Sequence changes in a nanobody directed at a Runella LytTR-type domain

The starting design was a 126-residue nanobody (VHH) that laid its CDR3 loop along a strand of the target, an HTH LytTR-type domain-containing protein from Runella sp. All structures and binding effects described here were predicted by computation, and none was measured. Numbering is sequential along each chain and follows no antibody scheme.

Target sequence: MIALTQPNLPAFTQLSLLGGHVRIDFCDIVFIEGQGNYTKFHTREGQRILTSKSLSFYRETLPAEFLRVHKSYFVNSLFIKALDKEVVLLTNEVSIPVSRRRRREIKLQTSLQKI

Starting nanobody: QVQLVESGGGLVQAGGSLRLSCAVSGRISSSDSMGWFRQAPGKEREFVATIQLFNDYTLYADSVKGRFTISRDTAKNMVFLQMNSLKIEDTALYYCAVSRVLIYDAPPPPGFFDYWGQGTQVTVSS

The two are predicted to dock like this:
């Protein structure tokens, strides 16, 4: 029985590729974009990592910090610099479009997390 | 802002070997991947191999795995495709290409490559 949260739950803290041979901490991923049946992960060091799975495949495995801001984008809320009516500005100076439907959800989530 | 020039194509007998080279000029970083594609007459361009510049991780199409090897020379800014045990169905125009993404699984479609060379012809005869 585990009465308290355990630190370092590896499956929830890392993106795993190549059957586990390549692992990338979610805290290093700034945003994620879908493109057809593929997903691109953008790291804070500027890498862009392509996987052969759609964005929807990752929705259930992403940590709560990742907010769906657009049908084609998740953003890591830890890297949000500013929120505008039409875009989210990230700390790496990338602007991600925000759909009208999702703007309310983003405001609630960022309010709860303290920006 | 990347230019690619392929060389090393030619006519070779089935079972033979050939080495393609790709000279790369312009802006390339460890965040990029390079690859080889080929196109036979009347067919779509198909993936052959990629190499990530970050860690030299490679991917191969099933049809060439075990026979072709992609490699690079960082000092000379070149990428190579060593083709062994060539088959008649390997006959195609071979293109070198650059992608701005790191590719870890499944062959990428050509649309993820931003820069292309003009190609070098490989013809395998019986």
């Amino acid at each position: 029985m585990i009465a308290l949260t355990q630190p370092n739950l590896p499956a929830f803290t890392q993106l795993s590729l190549l059957g586990g041979h390549v692992r990338i901490d979610f805290c290093d991923i700034v945003f994620i974009e879908g493109q057809g049946n593929y997903t691109k992960f953008h790291t804070r060091e500027g890498q862009r990592i392509l996987t052969s799975k759609s964005l929807s495949f990752y929705r259930e495995t992403l940590p709560a910090e990742f907010l769906r801001v657009h049908k084609s984008y998740f953003v890591n809320s830890l890297f949000i610099k500013a929120l505008d009516k039409e875009v989210v500005l990230l700390t790496n100076e990338v602007s991600i479009p925000v759909s009208r439907r999702r703007r309310r959800e983003i405001k609630l989530q960022t309010s709860l997390q303290k920006i | 802002q990347v230019q690619l020039v392929e060389s090393g194509g030619g006519l070779v007998q089935a079972g033979g070997s050939l080495r393609l080279s790709c000279a790369v000029s312009g802006r390339i970083s460890s965040s990029d991947s390079m690859g080889w594609f080929r196109q036979a007459p009347g067919k779509e361009r198909e993936f052959v191999a990629t190499i990530q510049l970050f860690n030299d991780y490679t991917l191969y199409a099933d049809s060439v795995k075990g026979r072709f090897t992609i490699s690079r020379d960082t000092a000379k800014n070149m990428v190579f495709l060593q083709m062994n045990s060539l088959k008649i169905e390997d006959t195609a125009l071979y293109y070198c290409a650059v992608s701005r993404v790191l590719i870890y699984d499944a062959p990428p479609p050509p649309g993820f490559f931003d820069y292309w060379g003009q190609g070098t012809q490989v013809t395998v005869s019986s």

Binder R100 and L102 made backbone hydrogen bonds with target R48, and L102 also paired with the backbone of target L50. Binder V101 rested on target K40, R48 and L50, while binder L102 and Y104 met target I49 and its surroundings. Farther along CDR3, D105 hydrogen-bonded to target S52, and binder P109 and F112 lay against target Y38. From CDR1, D32 formed a salt bridge with target R48, and from CDR2, Y57 reached target L18. Each mutant was made from, and compared with, the best design so far, called the working design.

It would seem from the prediction that L102F/Y104L/P109L lowered affinity. Binder L102 had rested on target Q47 and I49, binder Y104 on the hydrophobic patch of target L18, V22 and I49, and binder P109 on target Y38. The mutant could not be placed reliably. Resizing these side chains may have spoiled their fit, but no single change could be blamed, and the starting design was retained.

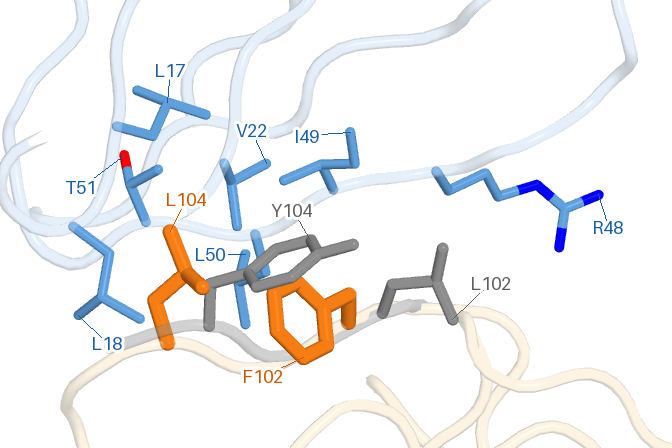
Y104L and L102F near target L18, V22 and I49, with old side chains in gray, new ones in orange and target residues in blue. Throughout, dashed lines are the polar contacts of just the one model drawn; the text follows the consensus of the predictions, so the two can differ.

According to the prediction, R100Q/V101W/P109G bound better, and it became the working design. Binder W101 kept the valine's partners and added target H42 and I49. Binder Q100 retained the backbone hydrogen bond to target R48 and also leaned on that residue, while binder G109 gave up the contact with target Y38. Elsewhere, binder Y104 gained a backbone pairing with target L50, and binder D105 a salt bridge with target K53. A broad indole plausibly suited the long aliphatic stems of the target's lysine and arginine, although this mutant did not separate the three changes.

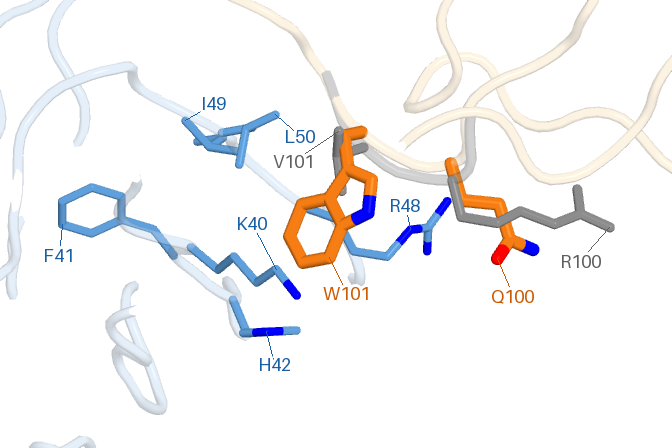
V101W and R100Q with target K40, H42, R48, I49 and L50.

The W101M/Y104W/F112W mutant was dropped, as its predicted binding was far worse. It removed the new indole and enlarged two binder aromatics, Y104 on the patch around target L18 and F112 against target Y38 and L50. No dependable bound structure emerged, so lost packing could not be told apart from crowding.

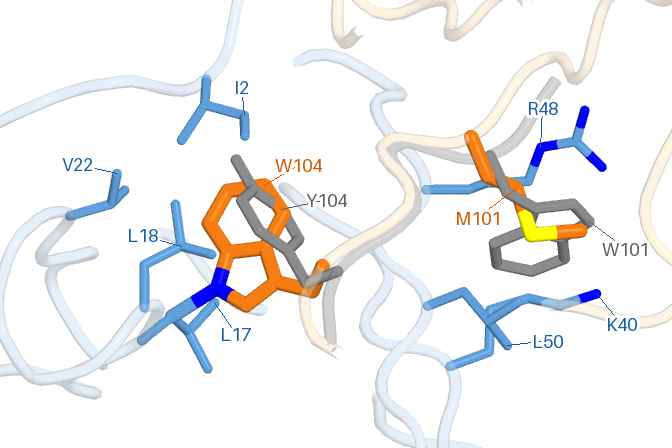
Y104W and W101M with target L17, L18, V22, K40, R48 and L50.

With P108E, the modelled interaction suffered greatly, and the change was not kept. Binder P108 had made no persistent contact with the target, and the mutant's position was uncertain, so contacts did not explain the loss. The rigid proline may have supported the shape of CDR3 in this sequence.

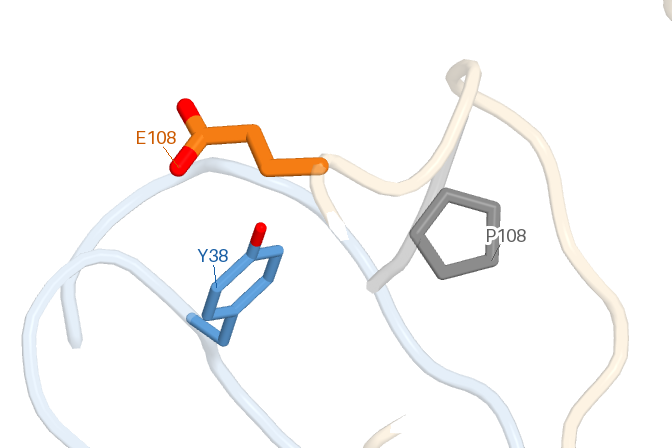
P108E beside target Y38, with the mutant laid onto the earlier design's pose.

For G111S, the computed direction of binding was essentially flat, and the working design stayed as it was. Neither glycine nor serine at this CDR3 position held a lasting contact with the target, which suggested that a small side chain was tolerated but had nothing to engage.

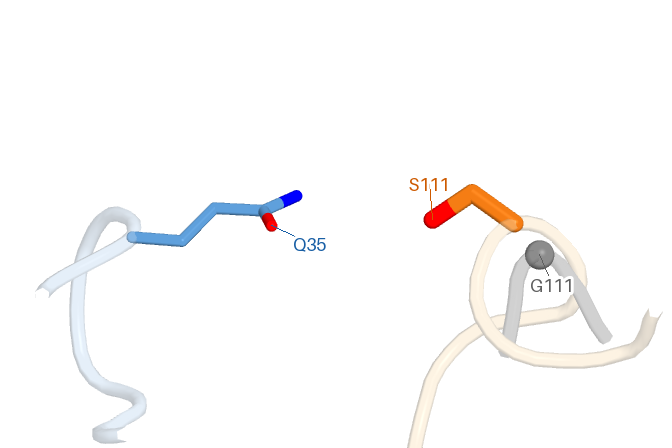
G111S shown with target Q35.

The I103E mutant was expected to bind far more weakly than the working design and was set aside. Binder I103 had only grazed target L50, and the mutant had no reliable placement. So light a contact hardly accounted for the effect, but a charge between binder L102 and Y104 may have disturbed their backbone pairing with the target strand.

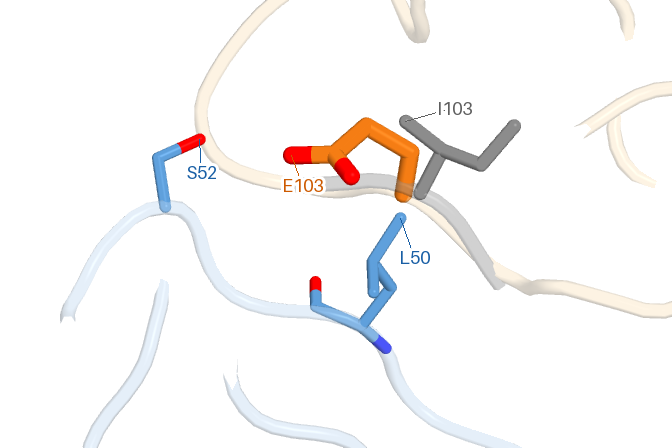
I103E near target L50 and S52.

S31D/N55G/F112L appeared to leave predicted affinity much lower and was not carried forward. In CDR1, S31 had brushed target G46, Q47 and R48, and in CDR2, N55 had no regular partner. Only binder F112 had packed substantially, against target Y38 and L50. Loss of its ring was one possible cause, but without a trustworthy complex the other changes could not be excluded.

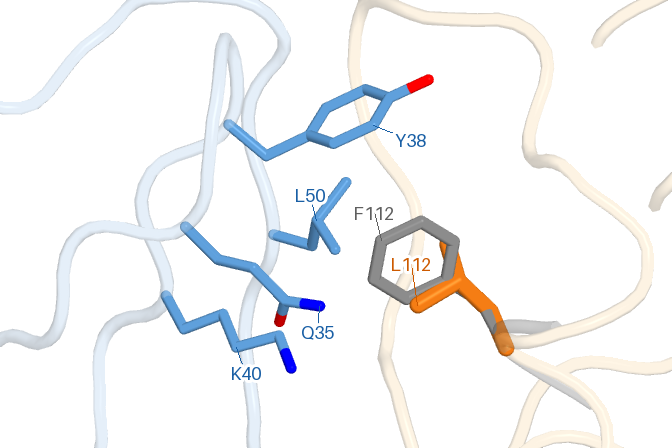
F112L among target Q35, Y38, K40 and L50.

By the prediction, L102F alone bound far worse than the working design, so leucine was kept. Binder L102 had fitted against target Q47 and I49 while its backbone paired with target R48 and L50. The mutant found no well-defined position. The bulkier, flat ring probably could not fit without displacing those hydrogen bonds, which need close spacing between the chains.

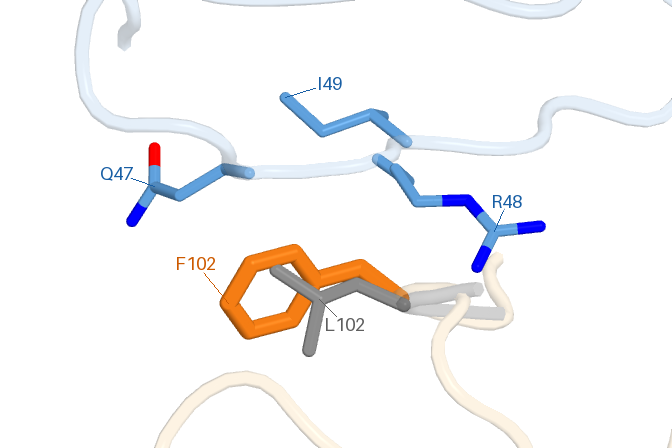
L102F beside target Q47, R48 and I49.

The Y57D mutant was discarded, with worse computed binding. Binder Y57 in CDR2 had covered target L18, and the aspartate mutant could not be modelled on the target with confidence. A short, charged side chain was presumably a poor partner for that nonpolar surface.

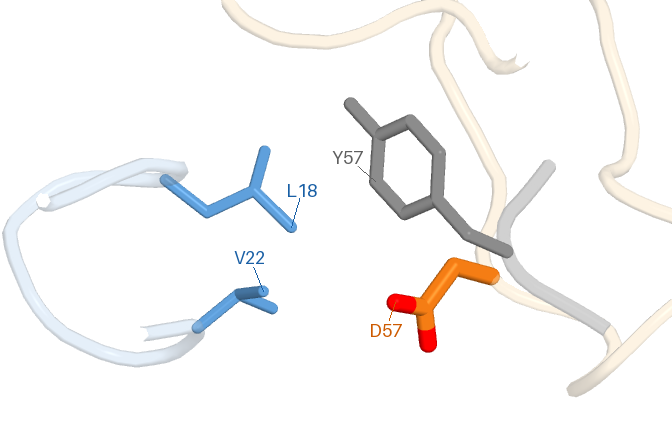
Y57D near target L18 and V22.

With F54L, the predicted interaction benefited, and this mutant became the working design. Phenylalanine and leucine at this CDR2 position both made only glancing contact with target Q47, so the local contacts did not explain the gain. Elsewhere, binder P108 settled onto target Y38 and L50, and binder Q100 lost its packing on target R48 while keeping the hydrogen bond. The smaller residue may have let the nanobody sit a little differently.

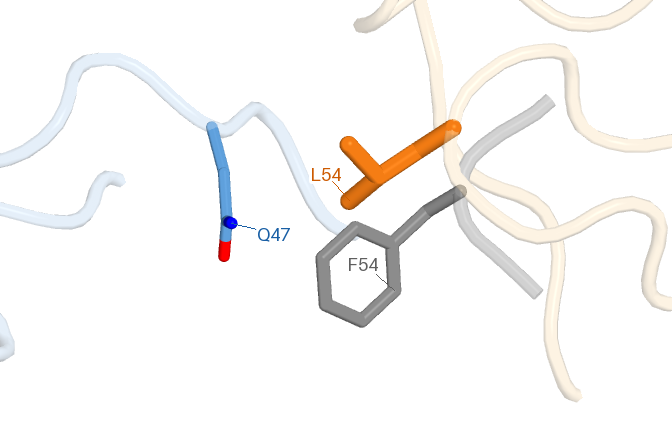
F54L next to target Q47.

For Q100R/W101E/F112V, the direction of predicted binding was steeply downward, and the working design was unchanged. Binder Q100 had hydrogen-bonded to target R48, binder W101 had spanned the surface around target K40 and H42, and binder F112 had met target Q35, Y38 and L50. The mutant gave no credible bound arrangement. Glutamate might have complemented the nearby positive charges but could not supply the indole's broad surface, a plausible cause that was not isolated here.

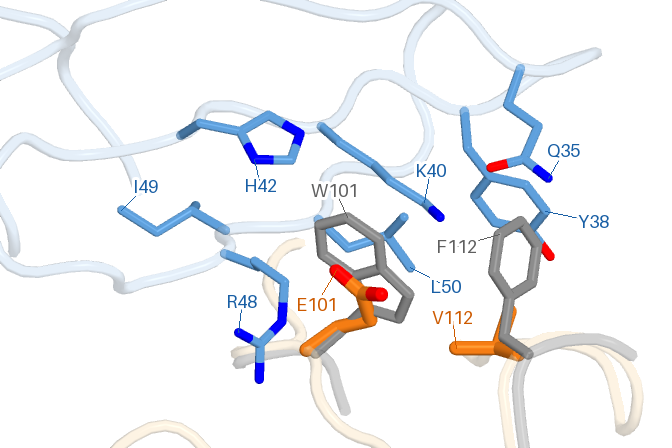
W101E and F112V with target Q35, Y38, K40, H42, R48 and L50.

The S31N/P108E/F112V mutant was expected to bind far more strongly, and it became the working design. Where the proline had lain on target Y38 and L50, binder E108 packed against target N37, hydrogen-bonded to it and made a backbone hydrogen bond with target Y38. Binder V112 kept target Y38 and L50 but no longer reached target Q35. Binder N31 touched the target as lightly as serine had, and binder Y57 gained target V22.

Both P108E and F112V had appeared in unfavorable mutants, P108E on its own. The effect of the glutamate therefore seemed to depend on its surroundings. The smaller binder V112 may have given the loop room to reach the polar target N37, although F54L or S31N could also have contributed.

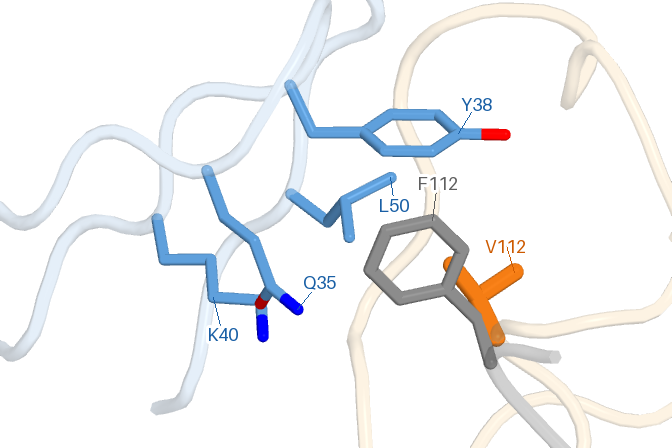
F112V among target Q35, Y38, K40 and L50.

It would seem that N31W/Y57L/D105V left computed affinity far lower, and it was not adopted. Binder D105 had lain against target T51 and S52, hydrogen-bonded to the S52 backbone and paired with the charge of target K53. Valine's side chain could make neither polar interaction. The mutant also put a large ring at the marginal binder position 31 and removed the tyrosine from target L18 and V22. Its placement was unresolved, as was each change's share of the loss.

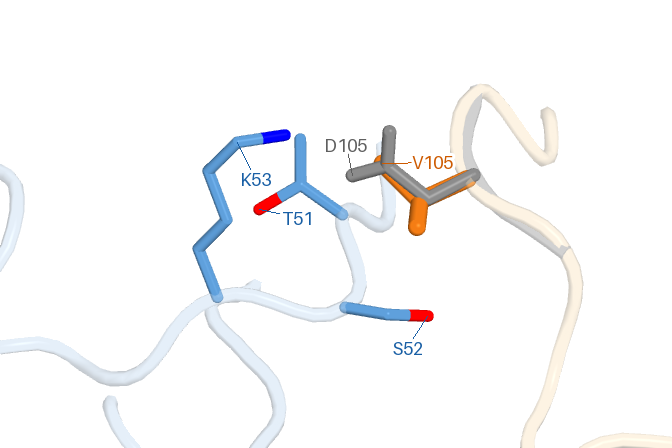
D105V near target T51, S52 and K53, with the mutant laid onto the earlier design's pose.

According to the prediction, W101M bound far worse than the working design and was rejected. Binder M101 still reached target K40, R48 and L50, but not H42 or I49. The salt bridge from binder D32 to target R48 also disappeared, as did the contacts of binder L54 with target Q47 and binder Y57 with target V22. This single change suggested that the rigid indole helped to seat the other loops as well as covering its own site.

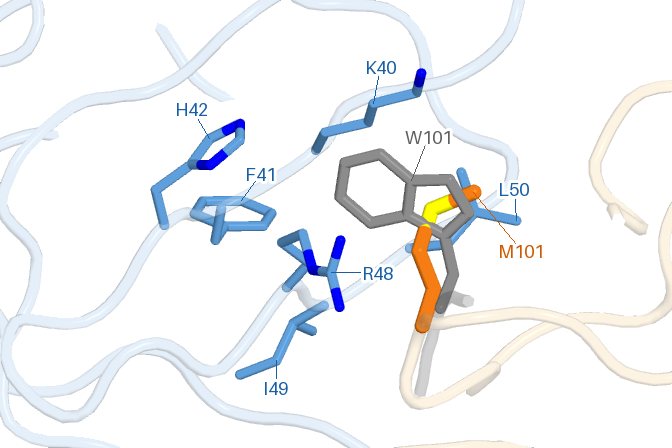
W101M with target K40, H42, R48, I49 and L50.

The W101H mutant was dropped, since its modelled binding was far worse. Like methionine, histidine kept target K40, R48 and L50 and lost H42 and I49. Binder I103 gained packing on target L50, while binder L54 came away from target Q47. A smaller, more polar aromatic ring was apparently not enough, which pointed to the size of tryptophan's surface.

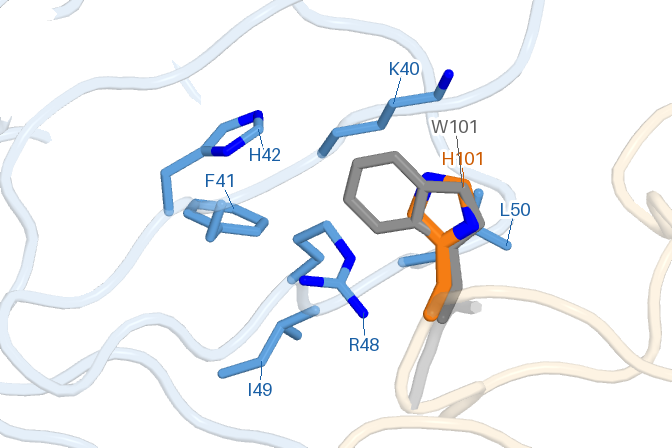
W101H with target K40, H42, R48, I49 and L50.

The best design overall carried S31N/F54L/R100Q/V101W/P108E/P109G/F112V. It was predicted to bind far better than the starting design, and its interface was modelled with confidence.

Final nanobody: QVQLVESGGGLVQAGGSLRLSCAVSGRISSNDSMGWFRQAPGKEREFVATIQLLNDYTLYADSVKGRFTISRDTAKNMVFLQMNSLKIEDTALYYCAVSQWLIYDAPEGPGVFDYWGQGTQVTVSS

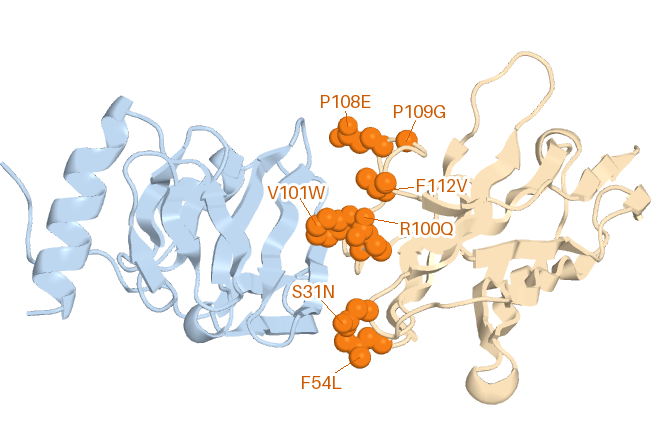
The whole final complex, with the target in pale blue, the binder in pale orange and the side chains that differ from the start as orange spheres.

The predictions favored a binder whose CDR3 ran along the target strand, with backbone hydrogen bonds from binder Q100, L102, Y104 and A106 to target R48, L50 and S52. The clearest side-chain preferences were tryptophan at binder position 101, spread over target K40, H42 and R48 through L50, and leucine at binder position 102. Tyrosines at binder positions 57 and 104 covered the hydrophobic patch around target L18 and V22, and binder D32 and D105 paired with target R48 and K53, though of these only Y57 was changed alone. Leucine was preferred to phenylalanine at binder position 54. Glutamate at binder position 108, facing target N37, was favored only in a design that also held N31, L54 and a compact V112 against target Y38 and L50. The predictions argued against smaller residues at binder position 101, a bulky ring at 102, negative charge at 57 or 103, and introducing E108 without its accompanying changes.